# Fitting an antibody to a helical face of dihydroneopterin aldolase

A helix rich in alanine and glycine gives an antibody few large side chains to grip. On dihydroneopterin aldolase from Pseudomonadota, such a surface lies among charged residues and loops, so a binder must cover a shallow nonpolar patch while accommodating its polar surroundings. All structures and binding outcomes here come from prediction, and none has been measured.

Target sequence: MVEYTILLEGLEVTIGLGIHDHERATPQRVAVSVWLTCAYDAVPADLIEAVVDYDYLRAGIRALAATRHIELQETLCEEVARLALAADPRVRSVKVRSMKLDVYPDARVGCEVERMRD

Starting antibody Fv: VH: QVQLQQSGPRLVRPSQTLSLTCAISGDSVTNKDVFWSWIRQSPSRGLEWLGRTYYLGVWINDYAVSVKSRITVNPDTSRNQFTLQLNSVTPEDTALYYCARDAFLNEDTDRTAIDYWGQGTLVTVSS VL: QSALTQPASVSGSPGQSITISCTGTSSDYVDMDGVNWYQQHPDKAPKVLLYEVSKRFSGVSSRFSGSKSGNTASLTISGLQAEDQADYHCSSLSFYLGIVFGGGTKLTVL

Backbone model:
């Protein structure tokens, strides 16, 4: 068994996120990063179907941004983790980080979650 | 050339389930770049979005608050279609129902617009 | 009570320009940069005209244009033609309500 980490790092979306009045009034820039730990029985063949495809994550995160307001960054991270684990059984675990880009001029704030397949 | 063809009964009795089907040609119900939506139109409320479904290895649903407790949108990948089920209907659910494709038309934003509509199905809820 | 407010009707003569407004409220948190416009002729399904305020959908005449100022999006139809007589609907995402539509505007061509 071999493991690879597939990553989608720093995908920026404009999304309704947060509990504060100004956050509810205007969507904000959020960077979402996802690290997939993928397990294969052997080194994958040089074929696209032999590896996990991260295009579905980009599409799913964009779809979440196109929905109603999400109150907590934890909720956003959990939804992204759920999508990642459900889309391909070779994904053993996932780490998701969301970062609000517009809260402070000199700092970023965010949430990170790690989830394992049962 | 995307086309959405609706079917389903036009008369439903109060307390029963309204069920409509939308058959898709020219696209796949599993297209990861679009949502599949139901919208209704009545003289008293105008156009009202009811909900949508989206496929990304799992089905994601987003339902309007006003119908959230009563609505289900069901995909059927083998027939390339999706259905609306609205439970416990009342005469106030009488409307012209549309299925629709809600697409990301600008690849640089996370905004969607409805680019294809079904032909509409007038559903009357009456005893 | 709609999260997007449109006038109930507008009218114009052939060759004139008309403008239809669509105003959001801050209490419903409508994304006014994402306003879409739909045209609906009698007994027909709506068709998209504009998306993201001002972008024309493929095949839509340049007589249709859009703009936004503050919380008000506007659809302008120049060189008004008889075929433009229809209902016009604005729509966008409300971050608390989901997708919302304005009440619709009936355009009469005199």
């Amino acid at each position: 068994m071999v493991e690879y980490t597939i990553l989608l790092e720093g995908l920026e979306v404009t999304i309704g996120l947060g509990i504060h009045d100004h956050e509810r009034a205007t969507p904000q820039r959020v960077a979402v990063s996802v690290w997939l730990t993928c397990a294969y029985d052997a080194v994958p063949a040089d074929l696209i179907e032999a590896v996990v495809d991260y295009d579905y994550l980009r599409a799913g995160i964009r779809a979440l941004a196109a929905t109603r307001h999400i109150e907590l960054q934890e909720t956003l991270c959990e939804e992204v983790a759920r999508l990642a684990l459900a889309a391909d059984p070779r994904v053993r675990s996932v780490k998701v980080r969301s970062m609000k880009l517009d809260v402070y001029p000199d700092a970023r704030v965010g949430c990170e979650v790690e989830r394992m397949r049962d | 050339q995307v086309q959405l063809q609706q079917s389903g009964p036009r008369l439903v009795r109060p307390s029963q389930t309204l069920s409509l089907t939308c058959a898709i040609s020219g696209d796949s119900v599993t297209n990861k770049d679009v949502f599949w939506s139901w919208i209704r139109q009545s003289p008293s409320r105008g156009l009202e979005w009811l909900g949508r479904t989206y496929y990304l290895g799992v089905w994601i649903n987003d339902y309007a608050v006003s119908v959230k407790s009563r609505i289900t949108v069901n995909p059927d990948t083998s027939r390339n279609q999706f259905t609306l089920q609205l439970n416990s209907v009342t005469p106030e659910d009488t409307a012209l129902y549309y299925c629709a494709r809600d697409a990301f038309l600008n690849e640089d934003t996370d905004r969607t617009a409805i680019d294809y509509w079904g032909q509409g199905t007038l559903v009357t809820v009456s005893s | 009570q709609s999260a997007l407010t449109q006038p109930a009707s507008v009218s114009g003569s052939p060759g004139q320009s008309i403008t239809i407004s669509c105003t959001g409220t801050s209490s419903d948190y409508v994304d006014m940069d994402g306003v879409n416009w739909y045209q609906q002729h009698p007994d027909k399904a709506p068709k998209v005209l504009l998306y993201e305020v001002s972008k024309r959908f493929s095949g839509v005449s340049s007589r249709f244009s859009g703009s936004k100022s503050g919380n008000t999006a506007s659809l302008t139809i120049s060189g008004l033609q008889a075929e433009d007589q229809a209902d016009y609907h604005c729509s966008s995402l409300s971050f608390y309500l989901g997708i919302v539509f304005g009440g619709g505007t009936k355009l009469t061509v005199l």

The prefixes H: and L: mark the antibody's heavy and light chains, and target residues have no prefix. Numbering runs sequentially along each chain.

## 1. H:Thr112→Val and L:Phe95→Tyr

H:Thr112 in CDR-H3 grazes Ala66. L:Phe95 in CDR-L3 rests against Gly16, Pro27 and His69, sharing a backbone hydrogen bond with His69. The calculation rates the pair about level with the start, and neither substitution is kept. Tyrosine repeats the phenylalanine's contacts while valine finds no steady partner, suggesting that little changes locally.

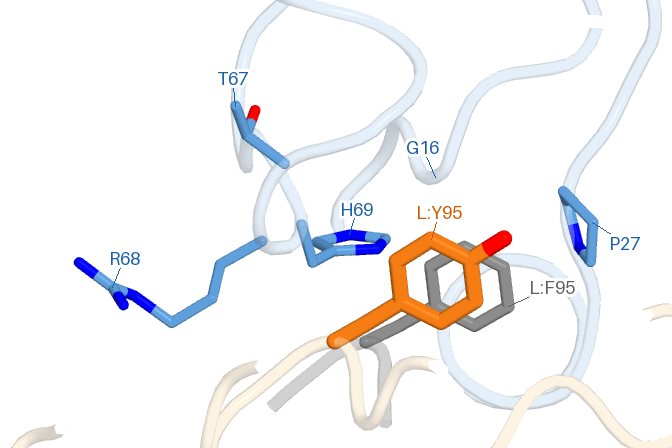
L:Phe95→Tyr, with the old side chain gray, the new one orange, and target residues including Gly16, Pro27 and His69 blue. These views use one predicted model apiece and draw its polar contacts as dashes; only those that persist from model to model count as bonds in the text.

## 2. L:Phe95→Gly

This substitution removes the ring lying against Gly16, Pro27 and His69. It is favored by the calculation and gives the best design so far. The backbone bond to His69 survives, and hydrogen bonds appear from H:Arg52 to Thr67 and from L:Tyr29 to Asp21. L:Asp31 reaches Pro27, although H:Ile60 leaves Leu83. Removing bulk may let neighboring loops settle closer.

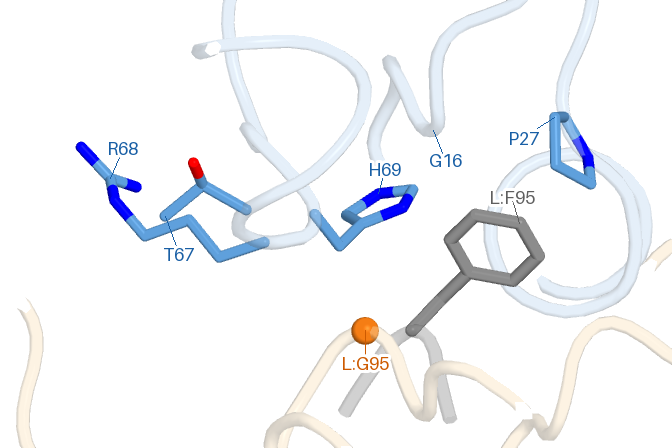
L:Phe95→Gly beside Gly16, Pro27 and His69.

## 3. H:Arg111→Gln

H:Arg111 in CDR-H3 only brushes Thr14 and Pro27. Glutamine is strongly disfavored, and no reliable binding arrangement emerges. Such slight contacts do not explain so large a loss.

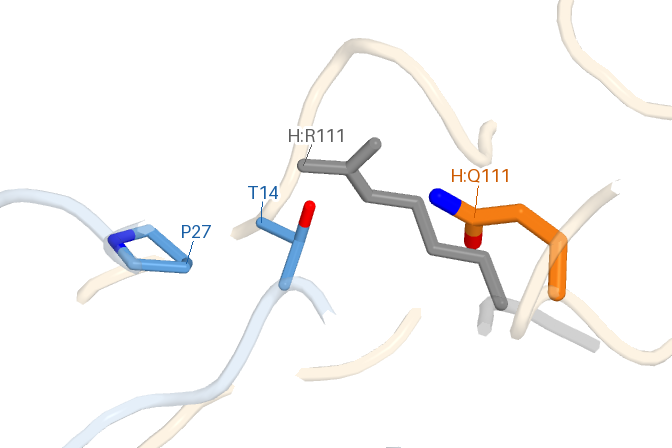
H:Arg111→Gln near Thr14 and Pro27.

## 4. L:Leu93→His

L:Leu93 in CDR-L3 sits against Ala66 and Thr67. The calculation strongly disfavors histidine and cannot place the antibody with confidence. A rigid, polar ring probably suits this helix end less well than an aliphatic side chain.

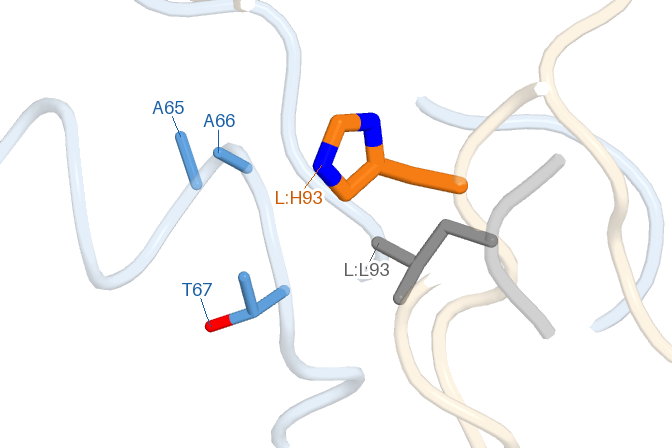
L:Leu93→His beside Ala65, Ala66 and Thr67.

## 5. H:Arg52→Phe

From CDR-H2, H:Arg52 hydrogen-bonds to Thr67 and the backbone of Ala66. The substitution is heavily disfavored, leaving the complex uncertain. Carbonyls near a helix end are often free to accept hydrogen bonds, and phenylalanine's lack of a side-chain donor is a likely cause.

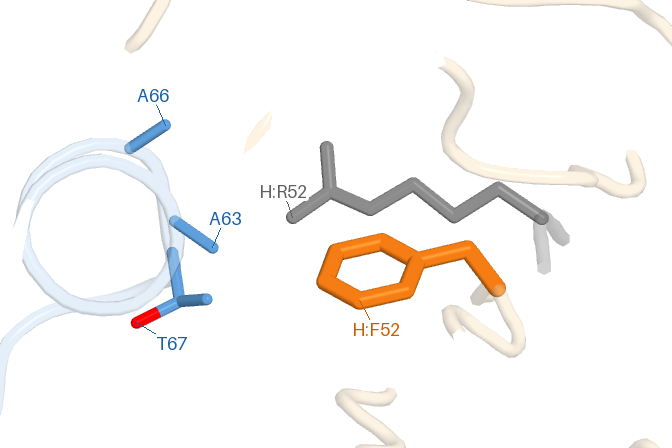
H:Arg52→Phe with Ala63, Ala66 and Thr67.

## 6. H:Phe104→Tyr

H:Phe104 in CDR-H3 lies across Arg62 and Ala66. Tyrosine is disfavored by the calculation, with no dependable placement. Its added hydroxyl may crowd the helix or become buried without a partner.

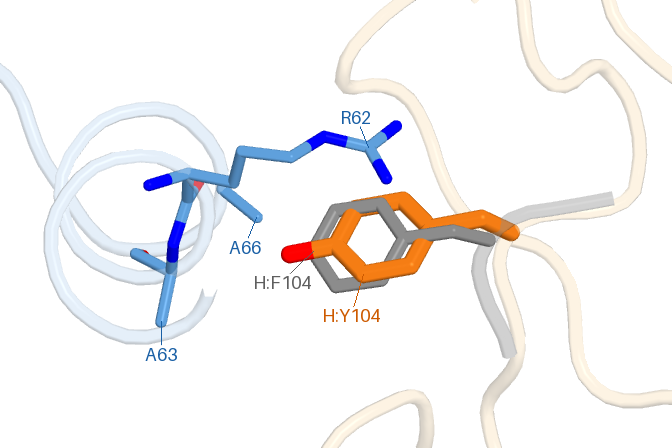
H:Phe104→Tyr beside Arg62, Ala63 and Ala66.

## 7. H:Phe35→Tyr

The same exchange in CDR-H1 alters a ring covering Ala63 and Ala66. This design is strongly disfavored, and its binding geometry is unresolved. Alanine methyl groups cannot satisfy a hydroxyl, which plausibly accounts for the penalty.

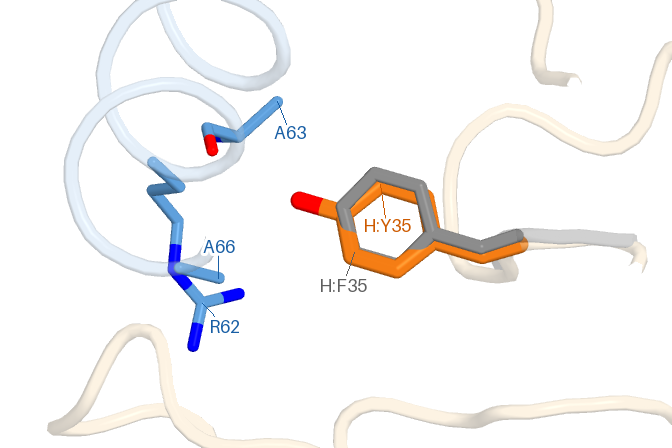
H:Phe35→Tyr laid onto the earlier design's pose, near Arg62, Ala63 and Ala66.

## 8. H:Asp33→Leu

H:Asp33 in CDR-H1 makes only glancing contact with Ala59. The calculation heavily disfavors leucine and yields no trustworthy complex. The contact offers little explanation, though aspartate might help shape the loop.

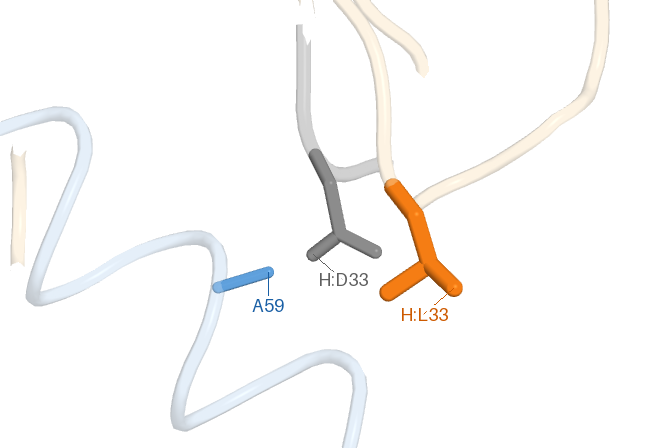
H:Asp33→Leu near Ala59.

## 9. H:Asp110→Thr

H:Asp110 in CDR-H3 touches Val13 and Ala65, hydrogen-bonds to the Thr14 backbone and forms a salt bridge with Arg62. Threonine is favored and joins L:Gly95 in the best design so far.

It keeps the Val13, Ala65 and Thr14 interactions and now packs against Arg62. The salt bridge goes, as do H:Thr109's backbone bond to Arg62 and L:Leu93's contact with Ala66. A hydroxyl paired with a methyl group may suit this partly nonpolar spot better than a carboxylate.

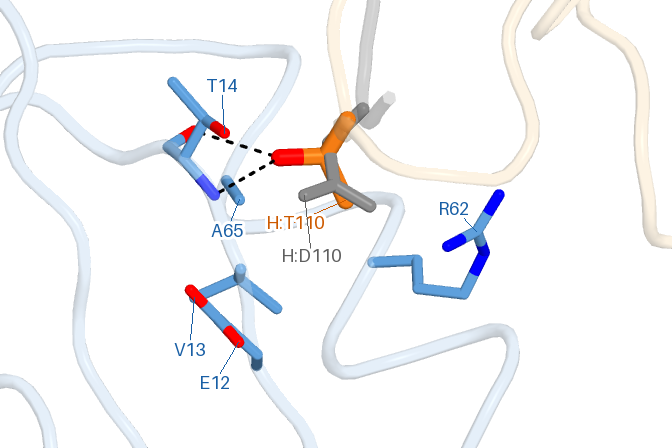
H:Asp110→Thr among Val13, Thr14, Arg62 and Ala65.

## 10. L:Tyr29→Arg and L:Asp31→Asn

In CDR-L1, L:Tyr29 hydrogen-bonds to Asp21 and lies along Asp21, Arg24 and Ala25, while L:Asp31 meets Pro27. Together the substitutions are strongly disfavored, and the antibody's position becomes uncertain. Losing the ring or shifting charge toward positive near Arg24 could be responsible, but the effects cannot be separated.

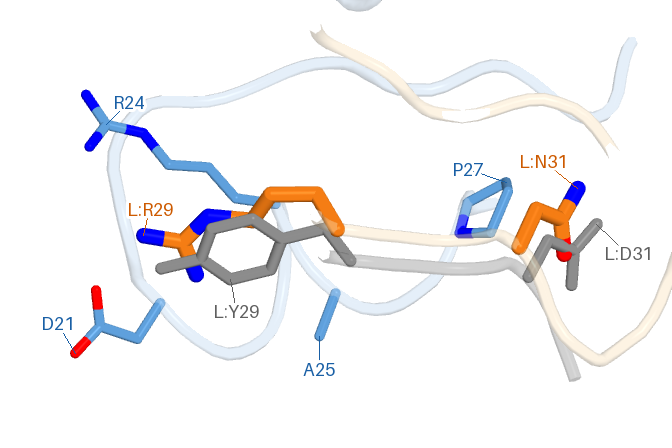
L:Tyr29→Arg and L:Asp31→Asn with Asp21, Arg24, Ala25 and Pro27.

## 11. H:Tyr55→Met and H:Leu56→Phe

In CDR-H2, H:Tyr55 contacts the target's Tyr56, and H:Leu56 covers Ala59 and Gly60. The calculation favors this design, so both substitutions are carried forward.

Methionine merely skims Gly60, whereas phenylalanine reaches Leu57, Gly60, Ile61 and Leu83. H:Tyr54 gains Leu64 and Thr67, and H:Phe35 gains Thr67, although H:Arg52 loses its Thr67 hydrogen bond and H:Thr110 leaves Ala65. Broader hydrophobic packing probably outweighs these losses, but this comparison credits only the pair.

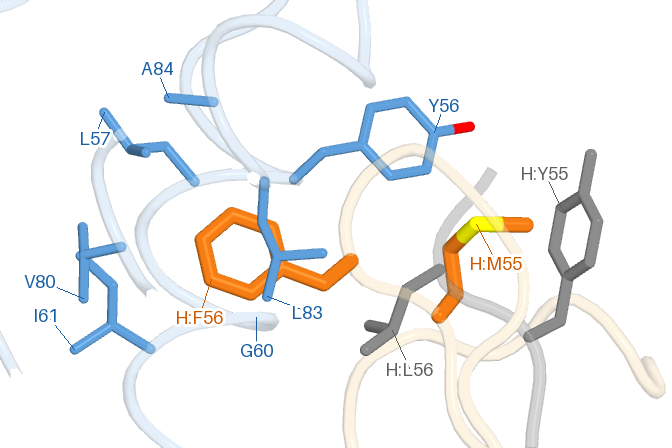
H:Tyr55→Met and H:Leu56→Phe near the target's Tyr56, Leu57, Gly60, Ile61 and Leu83.

## 12. H:Tyr54→Phe

H:Tyr54 in CDR-H2 now rests on Ala63, Leu64 and Thr67. Phenylalanine is neither favored nor disfavored, so tyrosine stays. The ring keeps the same partners, and L:Tyr96 adds a backbone hydrogen bond to Arg68. The hydroxyl appears dispensable.

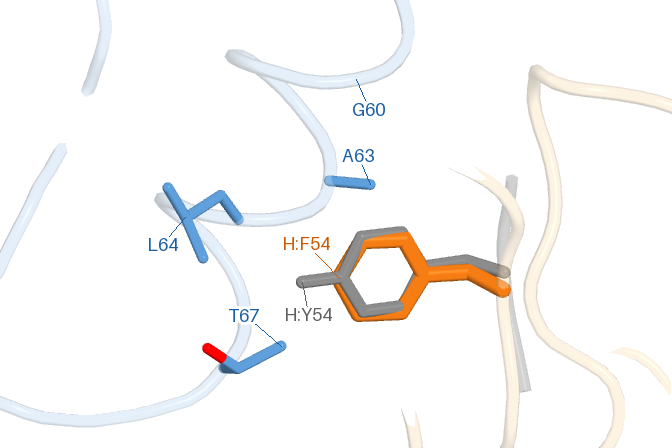
H:Tyr54→Phe against Ala63, Leu64 and Thr67.

## 13. H:Met55→Tyr

H:Met55, in marginal contact with Gly60, reverts to tyrosine while H:Phe56 remains. The reversion is disfavored by the calculation. Tyrosine has no stable target contact, H:Phe56 loses Leu57 and Ile61, and H:Tyr54 loses Leu64, though H:Thr110 regains Ala65. Methionine therefore contributes in this setting, perhaps by leaving the adjacent rings room to pack.

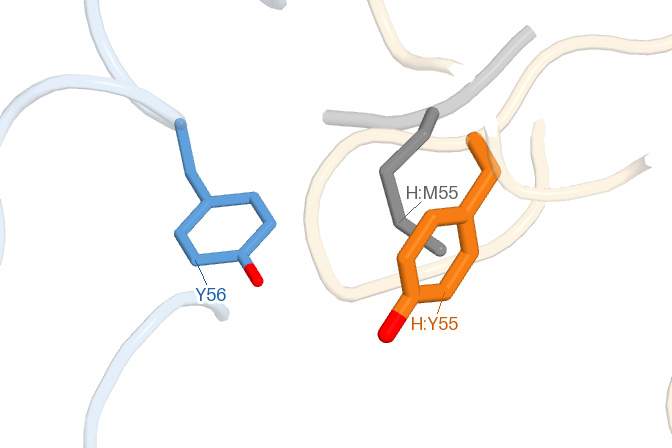
H:Met55→Tyr near the target's Tyr56.

## 14. H:Tyr54→Arg and H:Thr110→Ser

H:Tyr54 covers Ala63, Leu64 and Thr67, while H:Thr110 contacts Val13 and Arg62 and bonds to the Thr14 backbone. The calculation strongly disfavors the combination and finds no convincing placement. Arginine brings charge to a largely nonpolar patch, and serine lacks threonine's methyl group. Either could be costly.

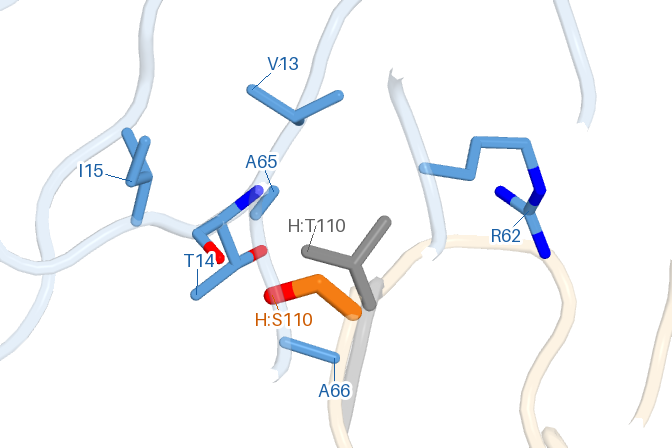
H:Thr110→Ser laid onto the earlier design's pose, near Val13, Thr14 and Arg62.

## 15. L:Asp31→Glu and L:Gly98→Ser

L:Asp31 leans on Pro27, and L:Gly98 in CDR-L3 just reaches Arg68. This pair is heavily disfavored, with no reliable complex to inspect. Both residues grow, so crowding is possible, as is a loop's need for glycine's flexibility. The contacts do not identify the cause.

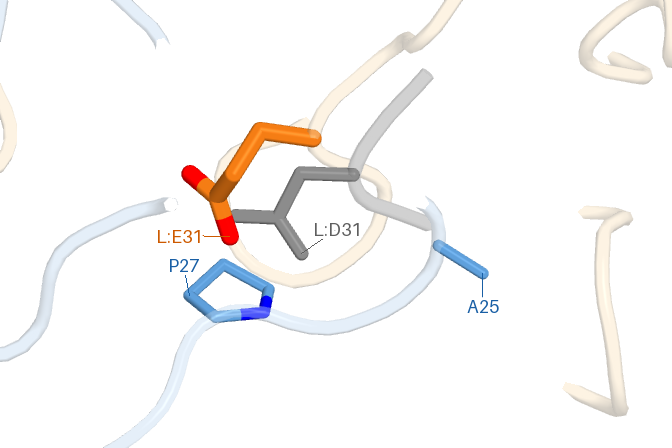
L:Asp31→Glu beside Ala25 and Pro27.

## 16. H:Arg52→Leu and H:Ile60→Val

H:Arg52 bonds to the Ala66 backbone and lies against Thr67, while H:Ile60, also in CDR-H2, contacts Leu83. The design is strongly disfavored. Leucine makes no lasting contact, valine scarcely reaches Leu83, and H:Tyr54 and H:Asp62 lose packing nearby. Loss of the hydrogen-bond donor would fit design 5, although the shorter valine may share responsibility.

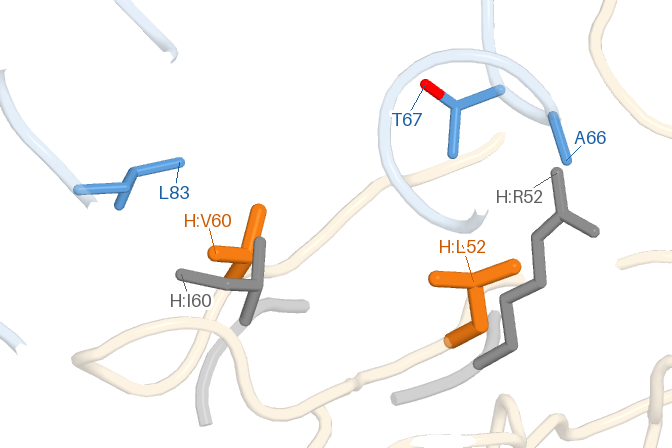
H:Arg52→Leu and H:Ile60→Val with Ala66, Thr67 and Leu83.

## 17. H:Thr110→Gly

H:Thr110 sits against Val13 and Arg62 and hydrogen-bonds to the Thr14 backbone. Removing its side chain is strongly disfavored by the calculation. The antibody adopts a different pose, with glycine faintly touching Arg82, Leu85 and Ala86. Since aspartate and threonine both bond to Thr14, a side chain that packs and bonds here probably helps fix the orientation.

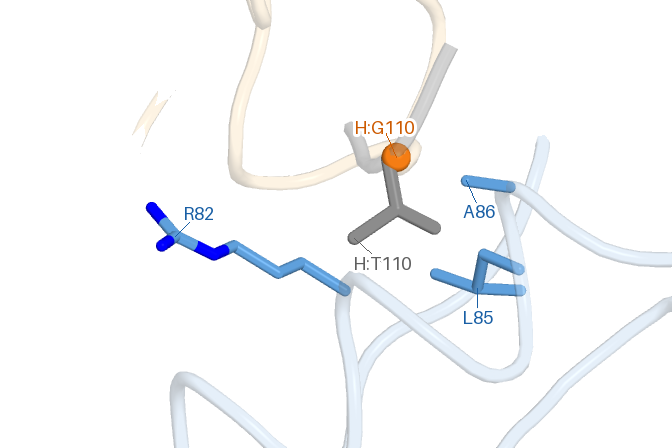
H:Thr110→Gly near Arg82, Leu85 and Ala86, with the old binder laid onto the new pose.

## What this target wants from a binder

The best design overall is design 11, which carries L:Phe95→Gly, H:Asp110→Thr, H:Tyr55→Met and H:Leu56→Phe. The calculation strongly favors it over the start and predicts its interface confidently.

Final sequence: VH: QVQLQQSGPRLVRPSQTLSLTCAISGDSVTNKDVFWSWIRQSPSRGLEWLGRTYMFGVWINDYAVSVKSRITVNPDTSRNQFTLQLNSVTPEDTALYYCARDAFLNEDTTRTAIDYWGQGTLVTVSS VL: QSALTQPASVSGSPGQSITISCTGTSSDYVDMDGVNWYQQHPDKAPKVLLYEVSKRFSGVSSRFSGSKSGNTASLTISGLQAEDQADYHCSSLSGYLGIVFGGGTKLTVL

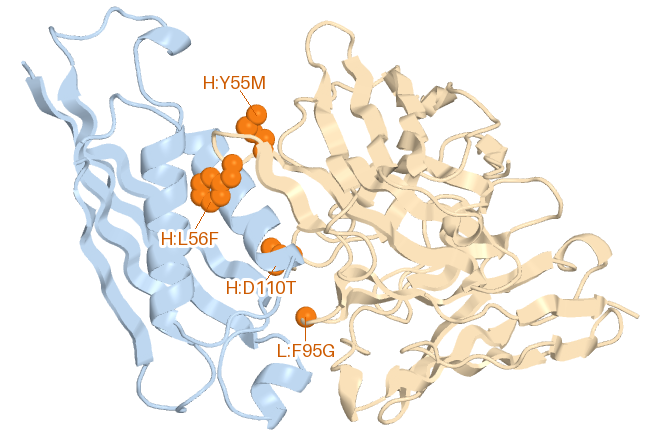
The final complex, with the target pale blue, the binder pale orange and side chains that differ from the start as orange spheres.

The predictions favor a nonpolar cover over the helix from Leu57 to Thr67. This means phenylalanine at H:35 and H:104, tyrosine or phenylalanine at H:54, and leucine at L:93. H:Phe56 extends the cover to Leu83 and fares better beside methionine than tyrosine at H:55.

Around that core, they favor hydrogen bonds to the target's backbone: H:Arg52 to Ala66, H:Thr110 to Thr14, and L:Gly95 to His69, the last requiring no side chain. In the final model, H:Asp62 and H:Glu107 pair with Arg68 and Arg62 respectively, L:Tyr29 bonds to Asp21, and L:Tyr96 bonds to Arg24 and Glu71.

The predictions disfavor adding hydroxyls at H:35 or H:104, placing histidine at L:93, making H:52 nonpolar, or stripping H:110 to glycine. They also favor retaining H:Asp33 and H:Arg111, which show that a residue with little target contact is not necessarily free to change.